# Reading the interface of a minibinder for a HicB antitoxin

The target is a HicB family antitoxin from a type II toxin-antitoxin system of Eubacteriales, possibly a single domain of it: MQELKVTVEIREENEWFVAVCEEYNLSVKGLTIEDALTELQRKLHEYLEDEQLSVNVSITFMIKMPV

The starting design is a 92-residue minibinder: NEEEEEEELKDLEVIVRFRRGGKKKVEIEVEIRSKKKGKLKLQFEYENASDTEAIRAALKAALTFLGVDESKLENMSANELYRLLKRVAAAQ

The binder's first strand pairs with the target strand that carries Phe61, Ile63 and Met65. Its first helix lies against that strand and the target helix spanning Ile33 to Gln41, while its third helix reaches target Glu12, Phe17, Ile33 and Val67. All structures and outcomes here are computed, and none has been confirmed by experiment.

## The helices and the paired strand

On the binder's first helix, Thr52 rests against target Glu34, and Ile55 against target Ile33, Ile63 and Met65. What follows from mutating Thr52 to Glu and Ile55 to Asp?

The mutant is predicted to bind far worse than the starting design, and it cannot be placed reliably on the target. Burying Asp55 among hydrophobic groups is probably costly, and Glu52 may repel target Glu34.

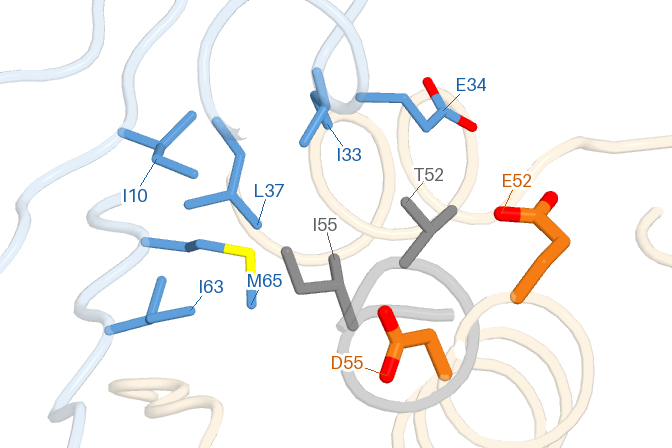
Ile55 to Asp and Thr52 to Glu, laid onto the earlier pose, with old side chains gray, new ones orange, and target residues including Glu34, Ile63 and Met65 blue. Here and below, any dashes link polar atoms that lie close in one sampled model; the text follows the consensus of the predictions, so the two can differ.

Binder Val14 touches target Met65 and pairs with its backbone, while Lys86 forms a salt bridge with target Glu12 and touches Val67. How does a mutant with Val14 to Met and Lys86 to Glu fare?

The modelled interface deteriorates. The binder slips so that Met14 pairs with target Ile63, and Glu86 sits near the like charge of target Glu12. Either the altered pairing or the repulsion could be responsible.

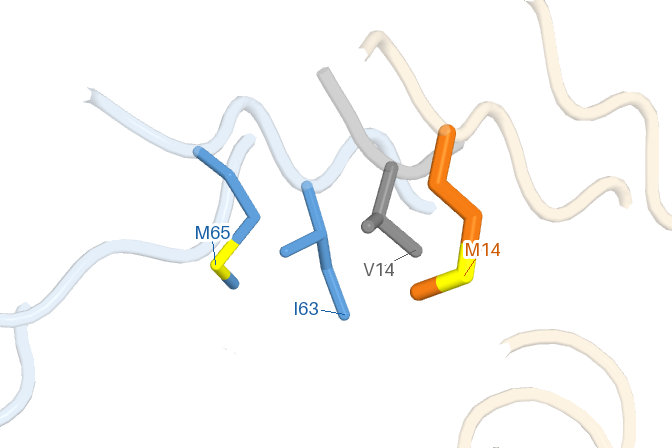
Val14 to Met, with target Ile63 and Met65.

Binder Glu13 only grazes target Lys64, and Asp51 hydrogen-bonds to target Gln41. What if we change Glu13 to Val and Asp51 to Pro?

This mutant is predicted to bind better and becomes the best design so far. Val13 meets target Pro66 and Pro51 meets target Leu37, although binder Phe18 loses target Ile63. Both mutations trade a charge for nonpolar contact, and valine suits a strand, so either may help.

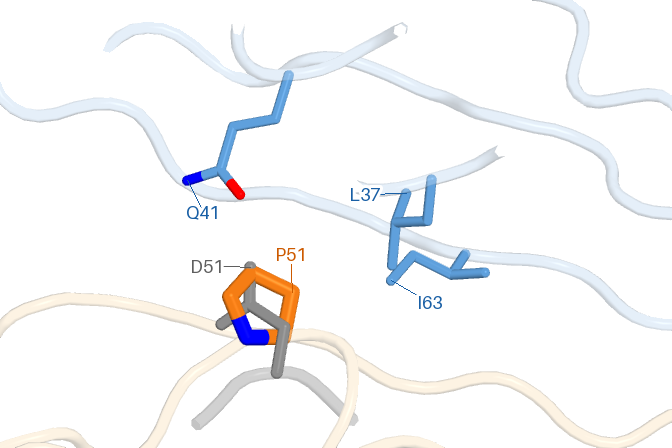
Asp51 to Pro, with target Leu37, Gln41 and Ile63.

Binder Arg56 has no lasting target contact, whereas Lys86 bridges to target Glu12. Does it matter if we swap Arg56 to Lys and Lys86 to Arg?

Predicted binding is about the same, and neither mutation is kept. Arg86 preserves both the salt bridge and the contact with target Val67, suggesting that either positive side chain serves.

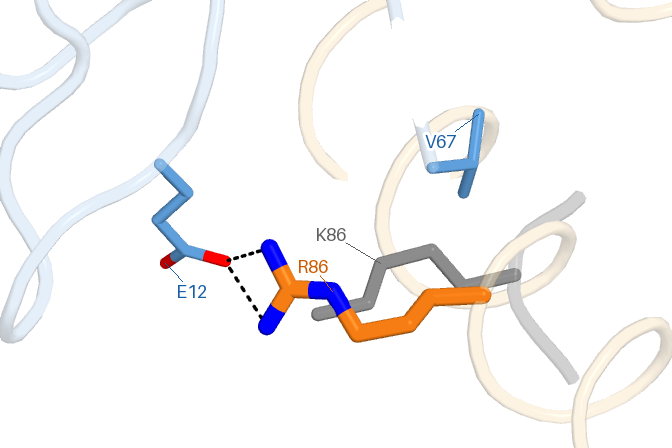
Lys86 to Arg, with target Glu12 and Val67.

On the binder's third helix, Arg83 bridges to target Glu12 and lies against Phe17, and Leu85 touches target Val67. What do Arg83 to Ser and Leu85 to Glu do?

The modelled interface deteriorates sharply, leaving no dependable pose. Serine cannot replace the salt bridge, and glutamate is a poor partner for valine, so both may contribute.

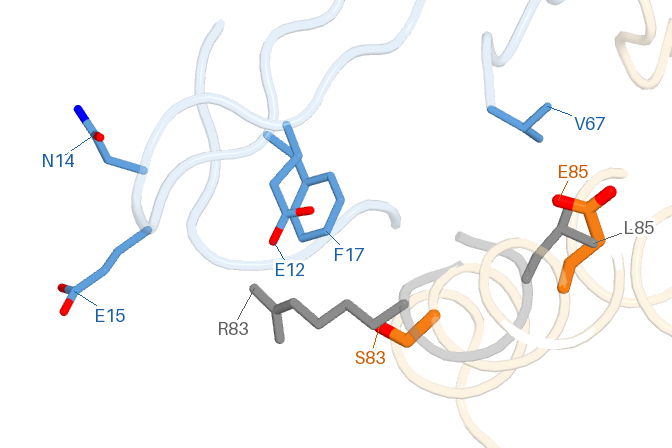
Arg83 to Ser and Leu85 to Glu, with target Glu12, Phe17 and Val67.

Binder Leu9 sits in a loop without a steady partner, and Ile55 contacts target Ile33, Ile63 and Met65. What would you expect from Leu9 to Gly with Ile55 to Val?

The modelled interface improves, and both mutations are carried forward. Val55 keeps target Ile63 and Met65 but gives up Ile33. Elsewhere, binder Glu7 gains a salt bridge to target Lys64, and Pro51 leaves target Leu37. A more flexible loop might permit that bridge, but the contacts do not settle the cause.

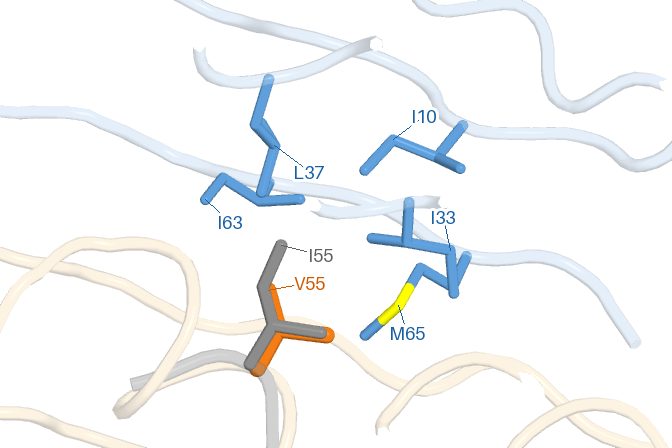
Ile55 to Val, with target Ile33, Ile63 and Met65.

## Beside the target's helix

Binder Phe18 lies against target Phe61 and pairs with its backbone, and Ala78 touches target Ile33. What comes of adding a hydroxyl to each, through Phe18 to Tyr and Ala78 to Ser?

The result is predicted to bind better and takes over as the best design so far. Both residues keep their contacts, Ser78 adds a hydrogen bond to target Glu34, and binder Thr52 reaches target Leu37. The new bond is a plausible reason, though the tyrosine's share cannot be separated out.

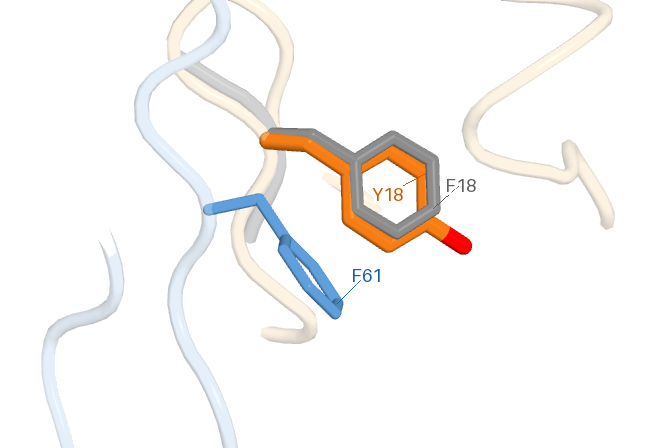
Phe18 to Tyr, with target Phe61.

Binder Asp11 just brushes target Val67, and Thr52 now touches target Glu34 and Leu37. How about Asp11 to Asn with Thr52 to Ala?

The prediction hardly moves, so the mutant is set aside. Asn11 stays peripheral, and Ala52 keeps target Glu34 while binder Val55 picks up target Leu37, which may compensate for the smaller side chain.

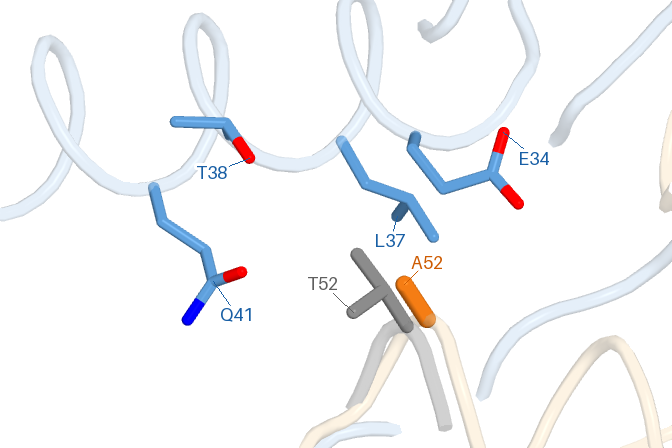
Thr52 to Ala, with target Glu34, Leu37, Thr38 and Gln41.

## Along the first strand and its neighbours

In the best design so far, binder Glu7 no longer has a steady partner, and Leu12 pairs with the backbone of target Val67. What happens with Glu7 to Ala and Leu12 to Gly?

Predicted binding stays roughly level, and neither is retained. Ala7 only skims the target, and Gly12 keeps the backbone bond, which apparently does not depend on leucine's side chain.

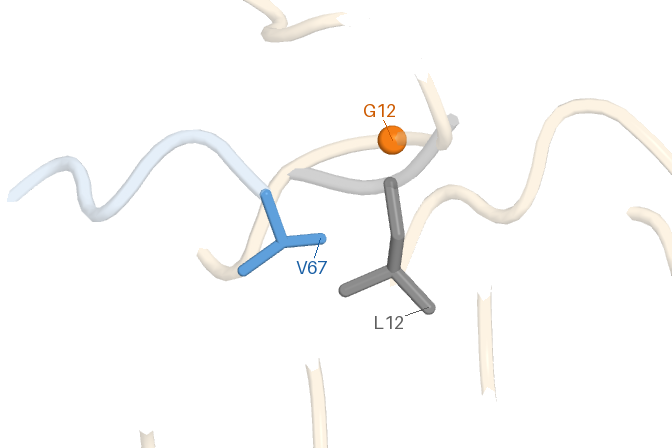
Leu12 to Gly, with target Val67.

Binder Tyr18 pairs with and leans on target Phe61, and Arg19 touches target Thr60. Where do Tyr18 to Asn and Arg19 to Glu lead?

They give a mutant predicted to bind much worse. The binder moves, Asn18 makes a backbone hydrogen bond with target Ser58, Glu19 has no stable contact, and binder Val14 loses its pairing with target Met65. Removing the ring may loosen an anchor for the strand.

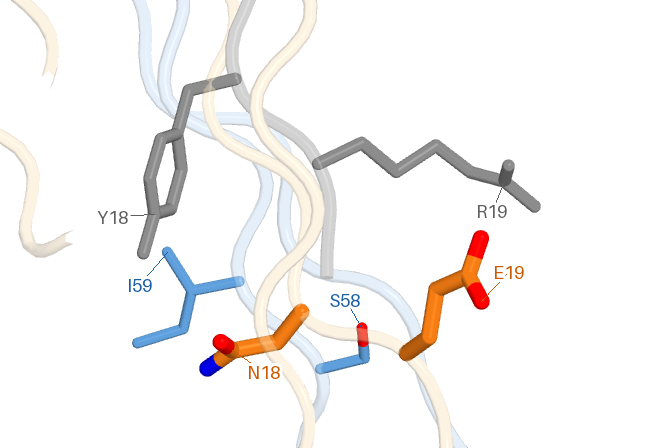
Tyr18 to Asn and Arg19 to Glu, with the old binder laid onto the new pose beside target Ser58 and Ile59.

Binder Val14 and Leu59 both press against target Met65. What if one grows and the other shrinks, Val14 to Phe and Leu59 to Val?

The modelled interface deteriorates greatly. Phe14 retains target Met65, but Val59 loses it, and in the altered pose binder Val55 leaves target Ile63 and Met65. Methionine at position 14 also came with a displaced binder, hinting that room here is limited.

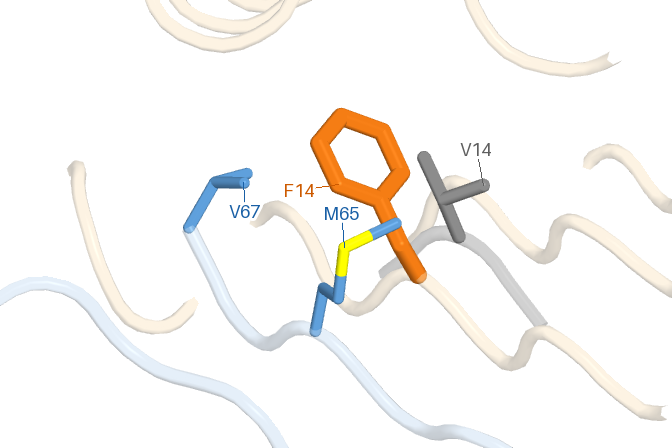
Val14 to Phe, with target Met65 and Val67.

Binder Tyr18 and Pro51 share target Phe61, and Pro51 also touches target Gln41. What is the effect of Tyr18 to Asp with Pro51 to Leu?

Binding is predicted to be far worse. Leu51 keeps proline's partners, but Asp18 disengages and the binder shifts. That points to the lost ring, without ruling out the leucine.

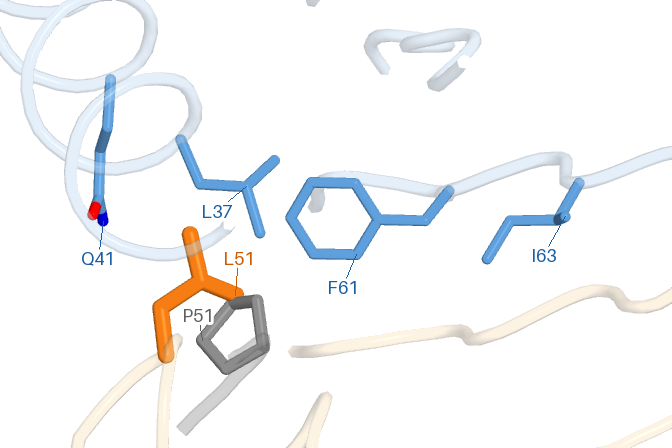
Pro51 to Leu, with target Leu37, Gln41, Phe61 and Ile63.

Binder Glu4 makes no regular contact from its loop, while Arg19 rests on target Thr60. How do Glu4 to Tyr and Arg19 to Tyr turn out?

A large deterioration of the modelled interface follows. Neither tyrosine engages the target steadily, and the pose changes. Both replacements of Arg19 accompany large losses, so it may matter more than its modest contact explains.

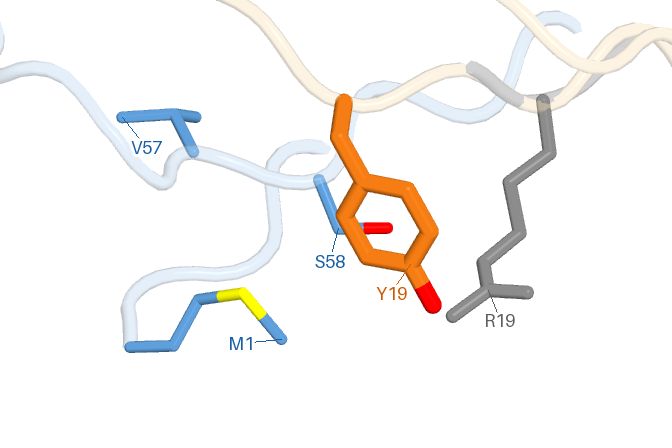
Arg19 to Tyr, with the old binder laid onto the new pose beside target Met1, Val57 and Ser58.

## The strand and the third helix

Binder Arg17 lies against target Met62, and Lys86 contacts target Glu12 and Val67. What should we expect of Arg17 to Pro with Lys86 to Leu?

This mutant is predicted to bind far worse. Pro17 loses target Met62, and strand pairing frays as the binder moves. Leu86 keeps target Val67 but has no salt bridge. Proline's poor fit in strands and the missing charge are both likely causes.

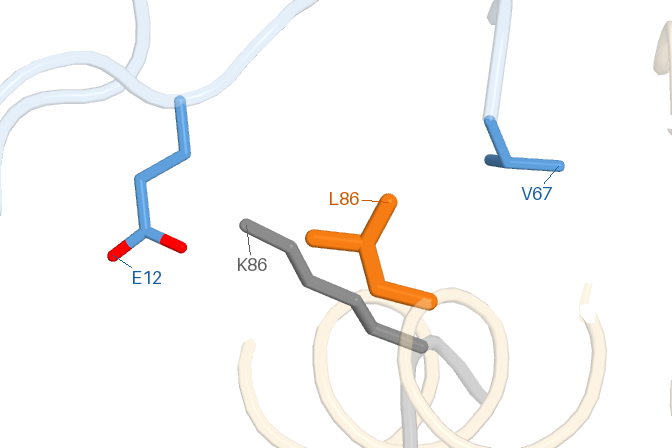
Lys86 to Leu, with target Glu12 and Val67.

Binder Asn79 touches target Phe17 and Thr32 and hydrogen-bonds to the backbone of target Leu31 and Ile33, while Tyr18 sits on target Phe61. What about Asn79 to Arg with Tyr18 to Phe?

The modelled interface deteriorates severely. Phe18 keeps the ring's contacts, but Arg79 retains only target Phe17. Since phenylalanine served in earlier designs, asparagine's lost hydrogen bonds are the likelier explanation.

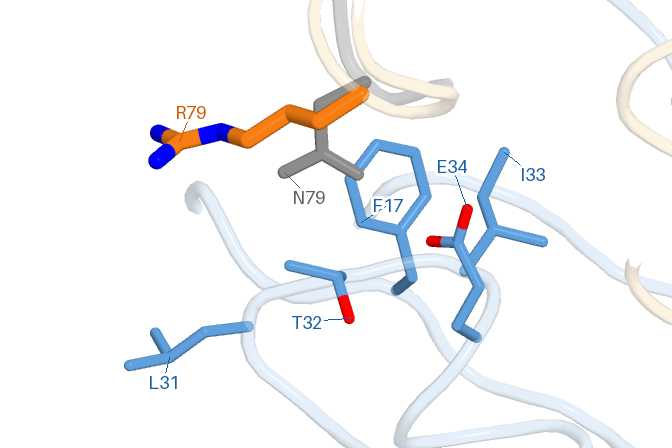
Asn79 to Arg, with target Phe17, Leu31, Thr32 and Ile33.

Binder Glu5 has no consistent partner, and Ile15 touches target Met62 and Lys64. What results from Glu5 to Asn and Ile15 to Val?

Predicted binding is essentially unchanged, and the mutant is not adopted. Asn5 remains free and Val15 reaches the same partners, so the smaller branched side chain seems sufficient.

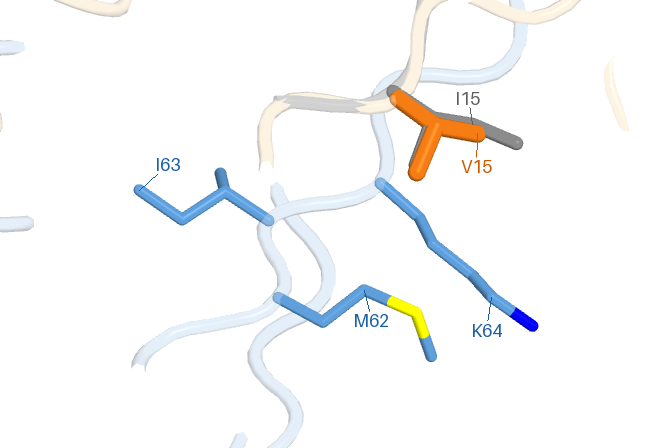
Ile15 to Val, with target Met62, Ile63 and Lys64.

## The whole interface

The best design overall combines Leu9 to Gly, Glu13 to Val, Phe18 to Tyr, Asp51 to Pro, Ile55 to Val and Ala78 to Ser. It is predicted to bind far better than the start, and its interface is modelled with confidence.

Its sequence is: NEEEEEEEGKDLVVIVRYRRGGKKKVEIEVEIRSKKKGKLKLQFEYENASPTEAVRAALKAALTFLGVDESKLENMSSNELYRLLKRVAAAQ

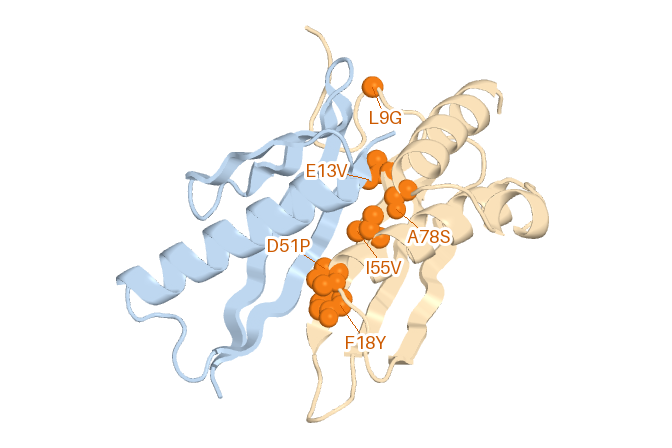
The final complex, with the target pale blue, the binder pale orange, and side chains that differ from the start as orange spheres.

What does this target want? The predictions favor a binder strand whose positions 12, 14, 16 and 18 pair with the backbone of target Val67, Met65, Ile63 and Phe61. They favor a compact valine at binder position 14, an aromatic ring at 18 and probably arginine at 19, supported by nonpolar side chains at 13, 51, 55, 59 and 85. On the third helix, they favor a small hydrogen-bond donor at 78, asparagine at 79 for the target's backbone, and positive charges at 83 and 86 facing target Glu12.

Because the mutations came in pairs, these preferences remain inferences. Binder positions 11, 12, 15 and 52 appear to tolerate some change. The predictions argue against acidic residues at the hydrophobic contacts or beside target Glu12, extra bulk at binder position 14, and proline within the paired strand.